# Designing a nanobody against a LytTR DNA-binding domain

Our target is a LytTR family transcriptional regulator DNA-binding domain-containing protein from Emticicia.

Target sequence: MEANLTIENTLVHVGGRKKLPTRNIINMDADENYTIITMNTGQKIIVATTLKKIEAKVTDFKNFVRVNKSTILNTDYARLHENTFVLPDKRVVEFSRRKWKKFQTTIAQQAS

Starting nanobody, numbered sequentially along the chain: QVQLQESGGGSVQAGGSLTLSCAASGYDSGFAAMGWFRQAPGKENEGVAAITNVLGRTTYADSVKGRFTISRDNAKDTVYLRMNSLKPEDTAIYYCASLRNGELSAREAAYWGQGTQVTVSS

Here is the predicted structure of the unmutated complex.
């Protein structure tokens, strides 16, 4: 029997020696050499870590999705219409074609 | 403007099952989850279950884990609560709510349904 622990308050290393609670992250955006992390408080945190490196660190948390080259978001804060997410601040983020196809597989696995 | 319509409540003997439905209309893009809450006579409002819109991640109160299942039909904007092995302690008015995120908390609720009565007799 394997014990499955829900990772409710798990911290993630996002770079610059920062650990952030995953449940409080809304989205993360690439900005040249940096990533801008938006927290549920509205606070923005800037780290010198690429989205690709951050994606690897959050891949085990099923609620995070890499939508395109510019954005990772937490689906617990977003709505989805077609291939486009809407964030709490009304910002619209569209899937790249490749990421949309991958995500549709994920949705199909959740439907039942 | 979001409107939530619950259905499926009723009376059942202990050990029985019921399925509640919540249909949403006018759903606002700012709400990322839906949930069920309940209020028994003389008690505070209690979160029961929540499900997120995009990935269908679920959260349950400890008192209902293993007995209740929340699910979502993305095509119909409808959320269900399948309640099995019902106990008299489950007797309450059950409310559907839209939630700002996937946390099972009344603080995250923006819109509430009118409620549907569930009565479980011993």
């Amino acid at each position: 029997m394997e014990a499955n622990l829900t990772i409710e308050n798990t911290l993630v290393h996002v770079g610059g020696r920062k650990k952030l609670p995953t449940r409080n992250i809304i989205n993360m955006d690439a900005d040249e050499n940096y990533t801008i992390i938006t927290m549920n408080t509205g606070q923005k945190i800037i780290v010198a870590t690429t989205l690709k490196k951050i994606e690897a660190k959050v891949t085990d948390f099923k609620n995070f999705v890499r939508v395109n080259k510019s954005t990772i978001l937490n689906t617990d804060y977003a709505r989805l219409h077609e291939n486009t997410f809407v964030l709490p601040d009304k910002r619209v983020v569209e899937f790249s074609r490749r990421k949309w196809k991958k995500f549709q597989t994920t949705i199909a696995q959740q439907a039942s | 403007q979001v409107q939530l319509q619950e259905s499926g409540g009723g009376s059942v003997q202990a050990g029985g099952s019921l399925t509640l439905s919540c249909a949403a209309s006018g759903y606002d893009s700012g709400f990322a989850a839906m949930g069920w809450f309940r209020q028994a006579p003389g008690k505070e409002n209690e979160g029961v279950a929540a499900i997120t819109n995009v990935l269908g991640r679920t959260t349950y109160a400890d008192s209902v884990k293993g007995r209740f299942t929340i699910s979502r039909d993305n095509a119909k904007d409808t959320v269900y609560l399948r309640m099995n092995s019902l106990k008299p302690e489950d007797t309450a008015i059950y409310y559907c709510a839209s939630l700002r995120n996937g946390e099972l908390s009344a603080r995250e609720a923006a819109y509430w349904g009118q409620g549907t009565q569930v009565t479980v007799s011993s």

Every structure here, and the effect of every swap, comes from prediction rather than measurement.

## Trial 1: R57->K

Engineered into the starting design, R57->K loosens predicted binding. Our CDR2 arginine forms a salt bridge with the target's D76, and with lysine the complex cannot be placed reliably. The charge is unchanged, so arginine's reach and forked tip probably matter. We keep R57.

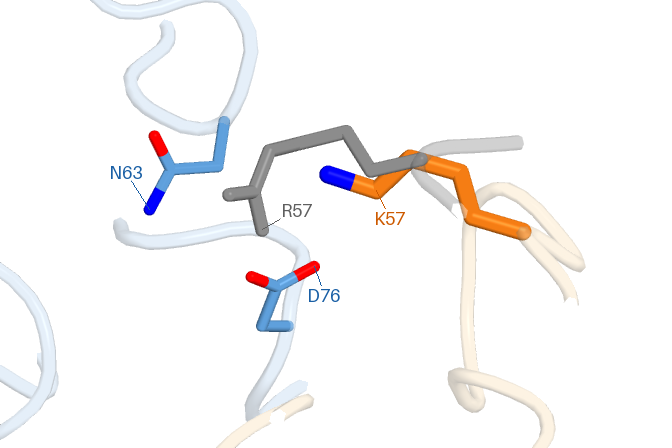
R57->K near the target's N63 and D76, with the old side chain gray, the new one orange and target residues blue. Only one of the repeated predictions is pictured each time, with dashes for its possible hydrogen bonds; the discussion ignores those that don't recur across predictions.

## Trial 2: F31->L/G102->R/E103->R

Were we to adopt F31->L/G102->R/E103->R, we would expect weaker binding. Originally, our F31 and G102 make backbone hydrogen bonds to the target's R79 and D76, and our E103 pairs with its R23. Afterwards, no dependable pose emerges. Charge repulsion from R23 is plausible, but we cannot separate the swaps, and all are dropped.

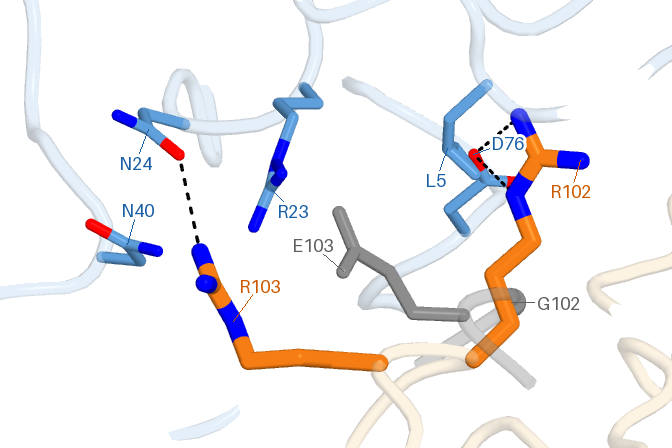
G102->R/E103->R with the target's R23, N24 and D76.

## Trial 3: F31->L

We flag F31->L alone as a possible loss of predicted affinity, and keep phenylalanine. The pose is again uncertain. This CDR1 residue bonds to the target's R79 through its backbone, which leucine could also do, so the contacts leave the result unexplained.

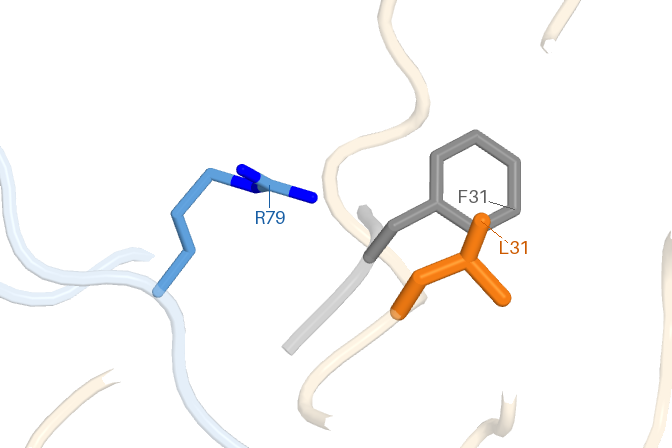
F31->L beside the target's R79.

## Trial 4: Y27->L

With Y27->L, predicted affinity holds roughly steady. The CDR1 tyrosine has no consistent target contact, and leucine only grazes the target's R79. Our F31 loses its hydrogen bond, apparently at little cost. The current lead stays.

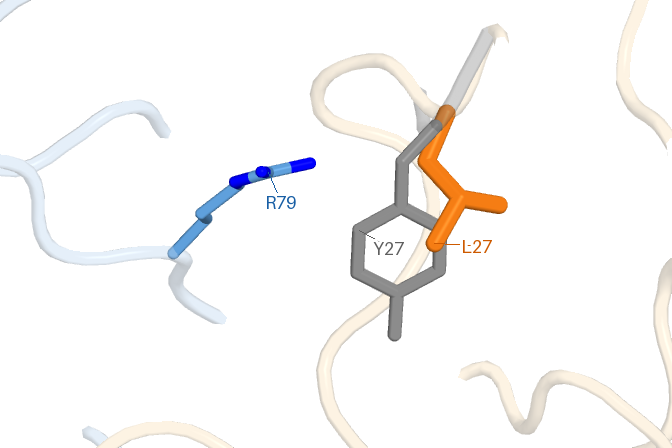
Y27->L near the target's R79, with the old binder overlaid on the new pose.

## Trial 5: N101->G

The N101->G variant, modelled with the target, seems a stronger binder and becomes the current lead. The CDR3 asparagine rests on the target's Y77, while glycine just brushes D76 and Y77. The binder shifts, losing its F31 hydrogen bond but packing its R57 against the target's D76. Removing a side chain may let the loop settle more comfortably.

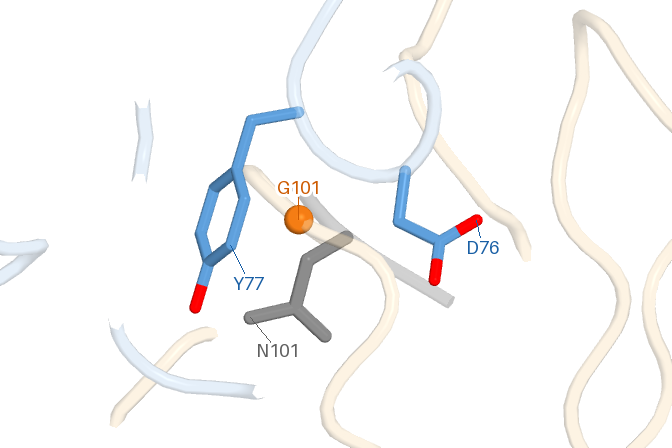
N101->G beside the target's D76 and Y77.

## Trial 6: V54->T

For V54->T, the computed effect on binding is favorable, and we carry it forward. In CDR2, valine touches the target's T75, F85 and F103. Threonine, similarly branched, gives up F103, but its hydroxyl offers a hydrogen bond to the backbone of A78.

The pose moves too: our D28 and F31 regain their bonds to the target's K90 and R79, and our R57 reaches its I7. The gain may be shared among these contacts.

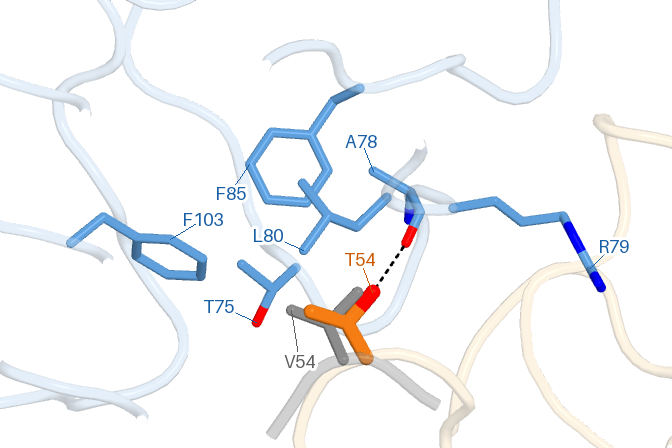
V54->T among the target's T75, A78, F85 and F103.

## Trial 7: G102->P

Built into the current lead, G102->P roughly preserves predicted binding. Glycine's backbone hydrogen bond to the target's D76 gives way to a proline ring lying against I7, D76 and Y77. Meanwhile, our L55 trades the target's T75 for N63. It looks like an even exchange, and glycine stays for now.

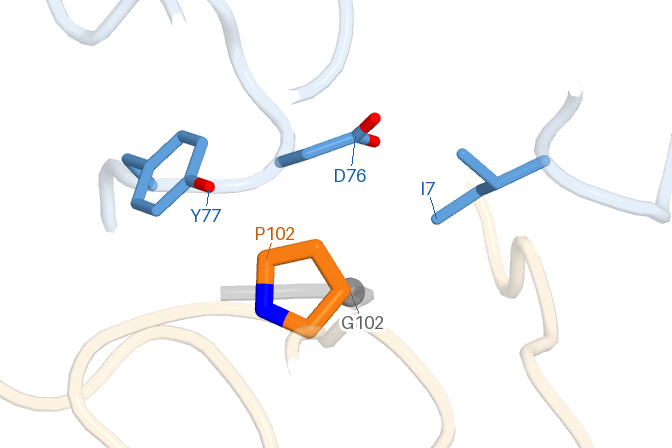
G102->P with the target's I7, D76 and Y77.

## Trial 8: S29->F

If the binder takes on S29->F, the predicted result is weaker binding. The CDR1 serine sits against the target's V86, whereas phenylalanine hardly reaches P88. The binder moves, and CDR3 loses both R100's contact with the target's P88 and G102's bond to its D76. The ring may not fit this arrangement, so we keep serine.

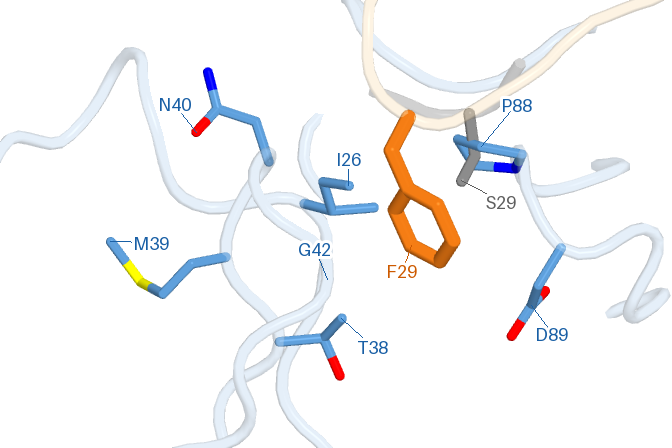
S29->F with the target's N40, P88 and D89, the old binder overlaid on the new pose.

## Trial 9: T54->V/L55->F/G102->P

We flag T54->V/L55->F/G102->P as a possible gain in predicted affinity, and it becomes the current lead. At our position 55, leucine touches only the target's T75. Phenylalanine adds N63 and the helix residues F103, I107 and Q110, a partly hydrophobic surface that suits an aromatic ring. Our P102 again lies on the target's I7, D76 and Y77.

Our V54 keeps the target's T75 but gives up F85 and the A78 bond, and our D28, F31 and R100 lose polar contacts. F55 is a plausible source of the gain, though it is not tested alone.

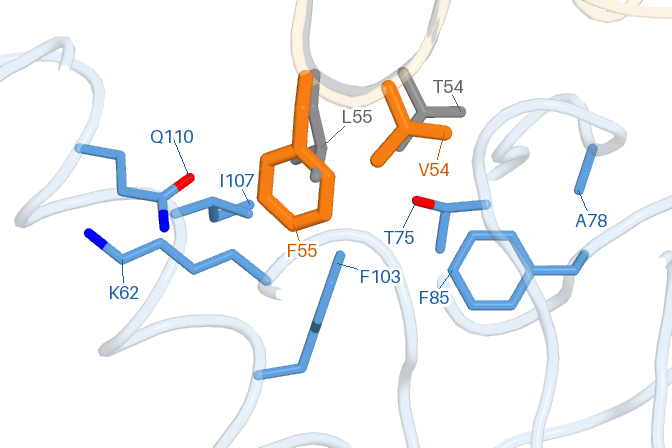
T54->V/L55->F with the target's T75, A78, F103, I107 and Q110.

## Trial 10: S29->F

With S29->F in this new background, predicted affinity is about unchanged. Serine now only skims the target's R79, V86 and K90, and phenylalanine settles against R79 and H81. Its earlier cost therefore seems to depend on context. The current lead keeps serine.

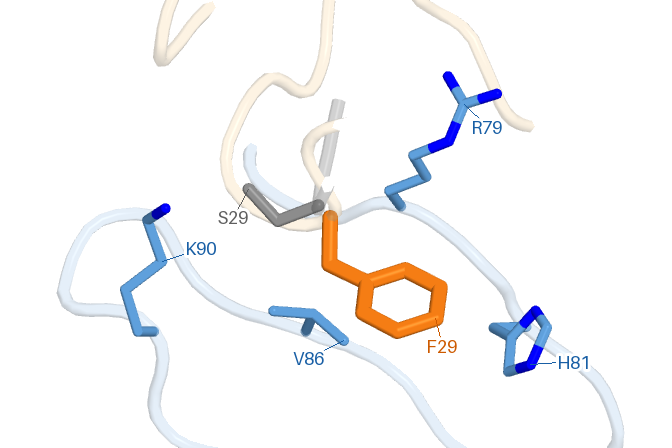
S29->F near the target's R79, H81, V86 and K90.

## Trial 11: Y27->W/F55->G/P102->Y

Modelled in complex, Y27->W/F55->G/P102->Y seems a much weaker binder, and we discard it. Our W27 adds the target's A78 to the existing R79 contact. Our Y102 trades the target's Y77 for R23 and hydrogen-bonds to D76. But G55 reduces phenylalanine's broad contact to a faint touch on the target's Q110.

The pose shifts, our N53 and D77 gain polar contacts, and our T58 loses its backbone bond to the target's L5. The missing ring is a suspect, but the swaps are not separated.

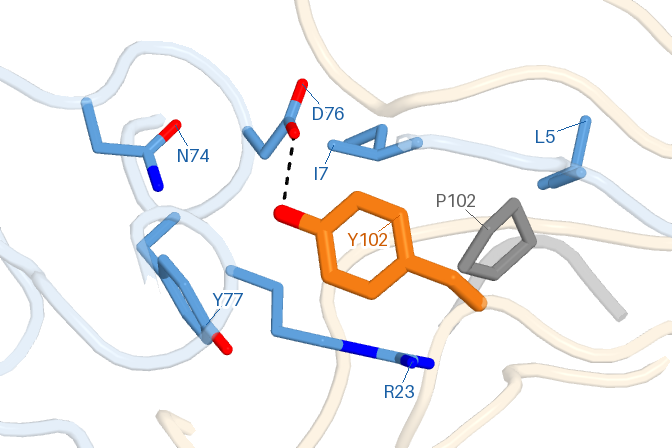
P102->Y with the target's I7, R23, D76 and Y77, the old binder overlaid on the new pose.

## Trial 12: F55->Y/T58->I/P102->T

For F55->Y/T58->I/P102->T, the computed effect on binding is strongly unfavorable, and the current lead stands. These swaps alter our ring on the target's helix, our backbone partner for its L5 and I7, and our proline against its Y77. No trustworthy pose remains to tell us which is responsible.

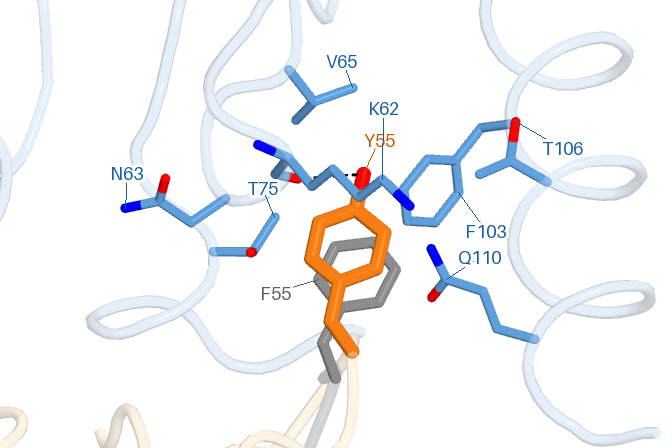
F55->Y among the target's N63, T75, F103 and Q110.

## Trial 13: T58->N

Introduced into the current lead, T58->N leaves predicted binding about the same. Both CDR2 residues pair backbone to backbone with the target's L5 and I7, and asparagine adds a hydrogen bond to its N4. The main chain seems to do the work here, and we keep threonine.

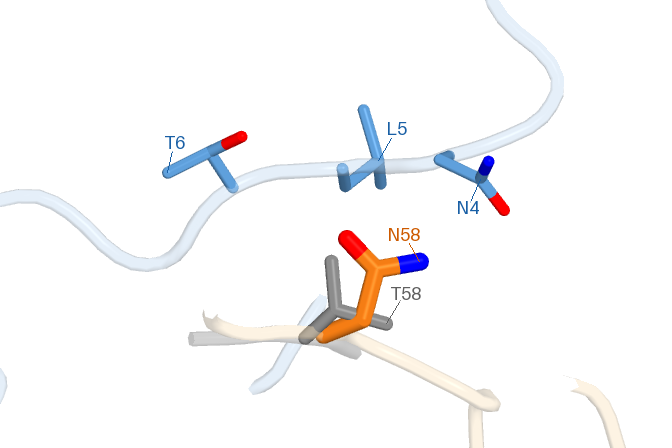
T58->N alongside the target's N4, L5 and T6.

## Trial 14: P102->F

Were we to make P102->F, we would expect a large loss of binding. Proline nestles against the target's I7, D76 and Y77, while phenylalanine yields no convincing complex. Since glycine and proline are both tolerated, limited room is a reasonable inference. Proline stays.

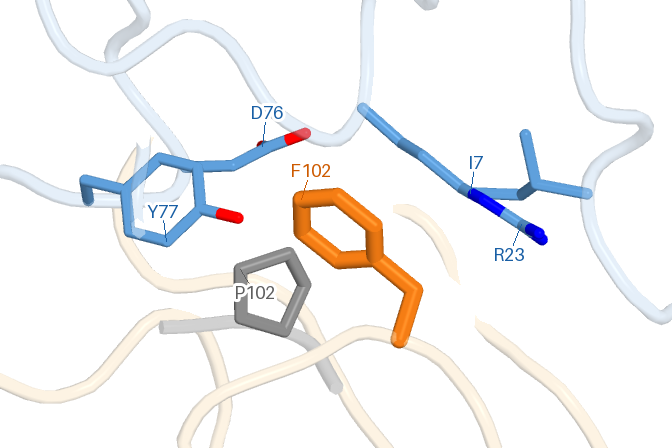
P102->F near the target's I7, R23, D76 and Y77.

## Trial 15: F31->G/T52->K/F55->V

We flag F31->G/T52->K/F55->V as a possible large drop in predicted affinity, and keep none of it. In the current lead, F31 grazes the target's R79, T52 rests on its D76, and F55 spans its helix. The variant's pose is unreliable. Losing two rings or crowding D76 with lysine could each contribute.

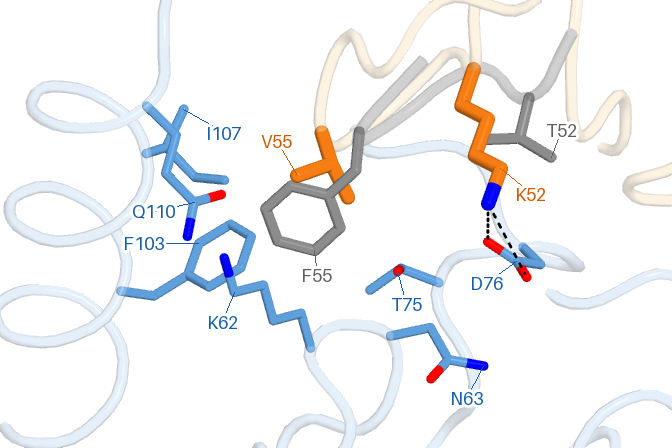
T52->K/F55->V with the target's T75, D76, F103 and I107.

## Trial 16: V54->S

With V54->S, predicted affinity falls far below the current lead, so valine stays. Serine exchanges packing on the target's T75 for a hydrogen bond to its A78 backbone, and our F55 loses the target's N63 and Q110. Threonine makes that same bond while keeping T75, so a branched side chain may be what supports this part of CDR2.

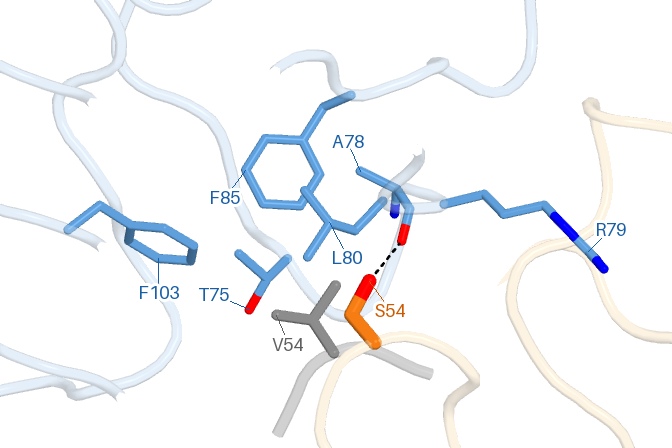
V54->S among the target's T75, A78, F85 and F103.

## Trial 17: A32->P/G101->V/P102->L

The modelled A32->P/G101->V/P102->L variant seems a far weaker binder and is set aside. All of the original residues sit by the target's D76 to A78 loop stretch, with our A32 against Y77 and A78. The variant has no credible pose. Extra bulk or altered backbone geometry could explain this, but no single swap can be blamed.

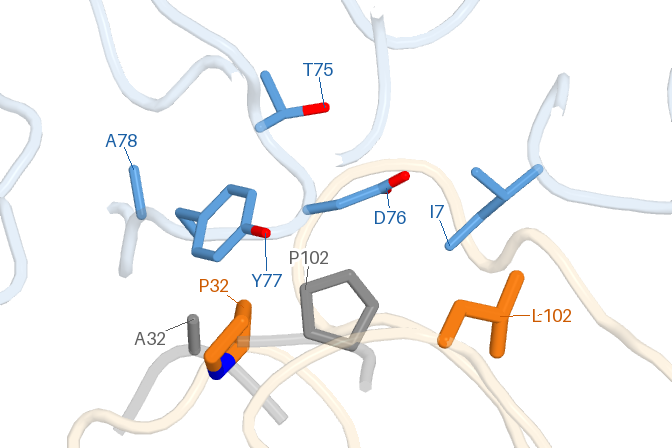
A32->P/P102->L with the target's I7, D76, Y77 and A78.

## What this target wants

The best design comes from trial 9 and differs from the start by L55->F/N101->G/G102->P. Its predicted binding is far better than the starting design's, with moderate confidence in the interface.

Final sequence: QVQLQESGGGSVQAGGSLTLSCAASGYDSGFAAMGWFRQAPGKENEGVAAITNVFGRTTYADSVKGRFTISRDNAKDTVYLRMNSLKPEDTAIYYCASLRGPELSAREAAYWGQGTQVTVSS

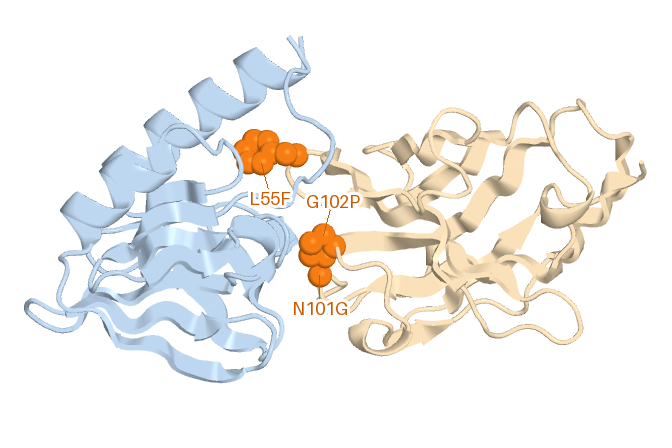
The final complex, with the target pale blue, the binder pale orange and the side chains changed from the start as orange spheres.

The predictions favor a binder that grips the target's T75 to A78 loop and reaches the nearby helix. In CDR2, they favor a small branched residue at 54, phenylalanine at 55 against the target's F103, I107 and Q110, and arginine at 57 for its D76. Our position 58 supplies backbone bonds to the target's L5 and I7, with either threonine or asparagine.

In CDR3, they favor glycine at 101 and proline or glycine at 102. Our A32, T52 and E103 also contact the target, though none is tested alone. Added contacts at our positions 27 and 29 bring no predicted gain.

The predictions argue against lysine at 57, serine at 54, leucine at 31 and phenylalanine at 102. Replacing F55 also looks risky, though that evidence comes only from combined swaps.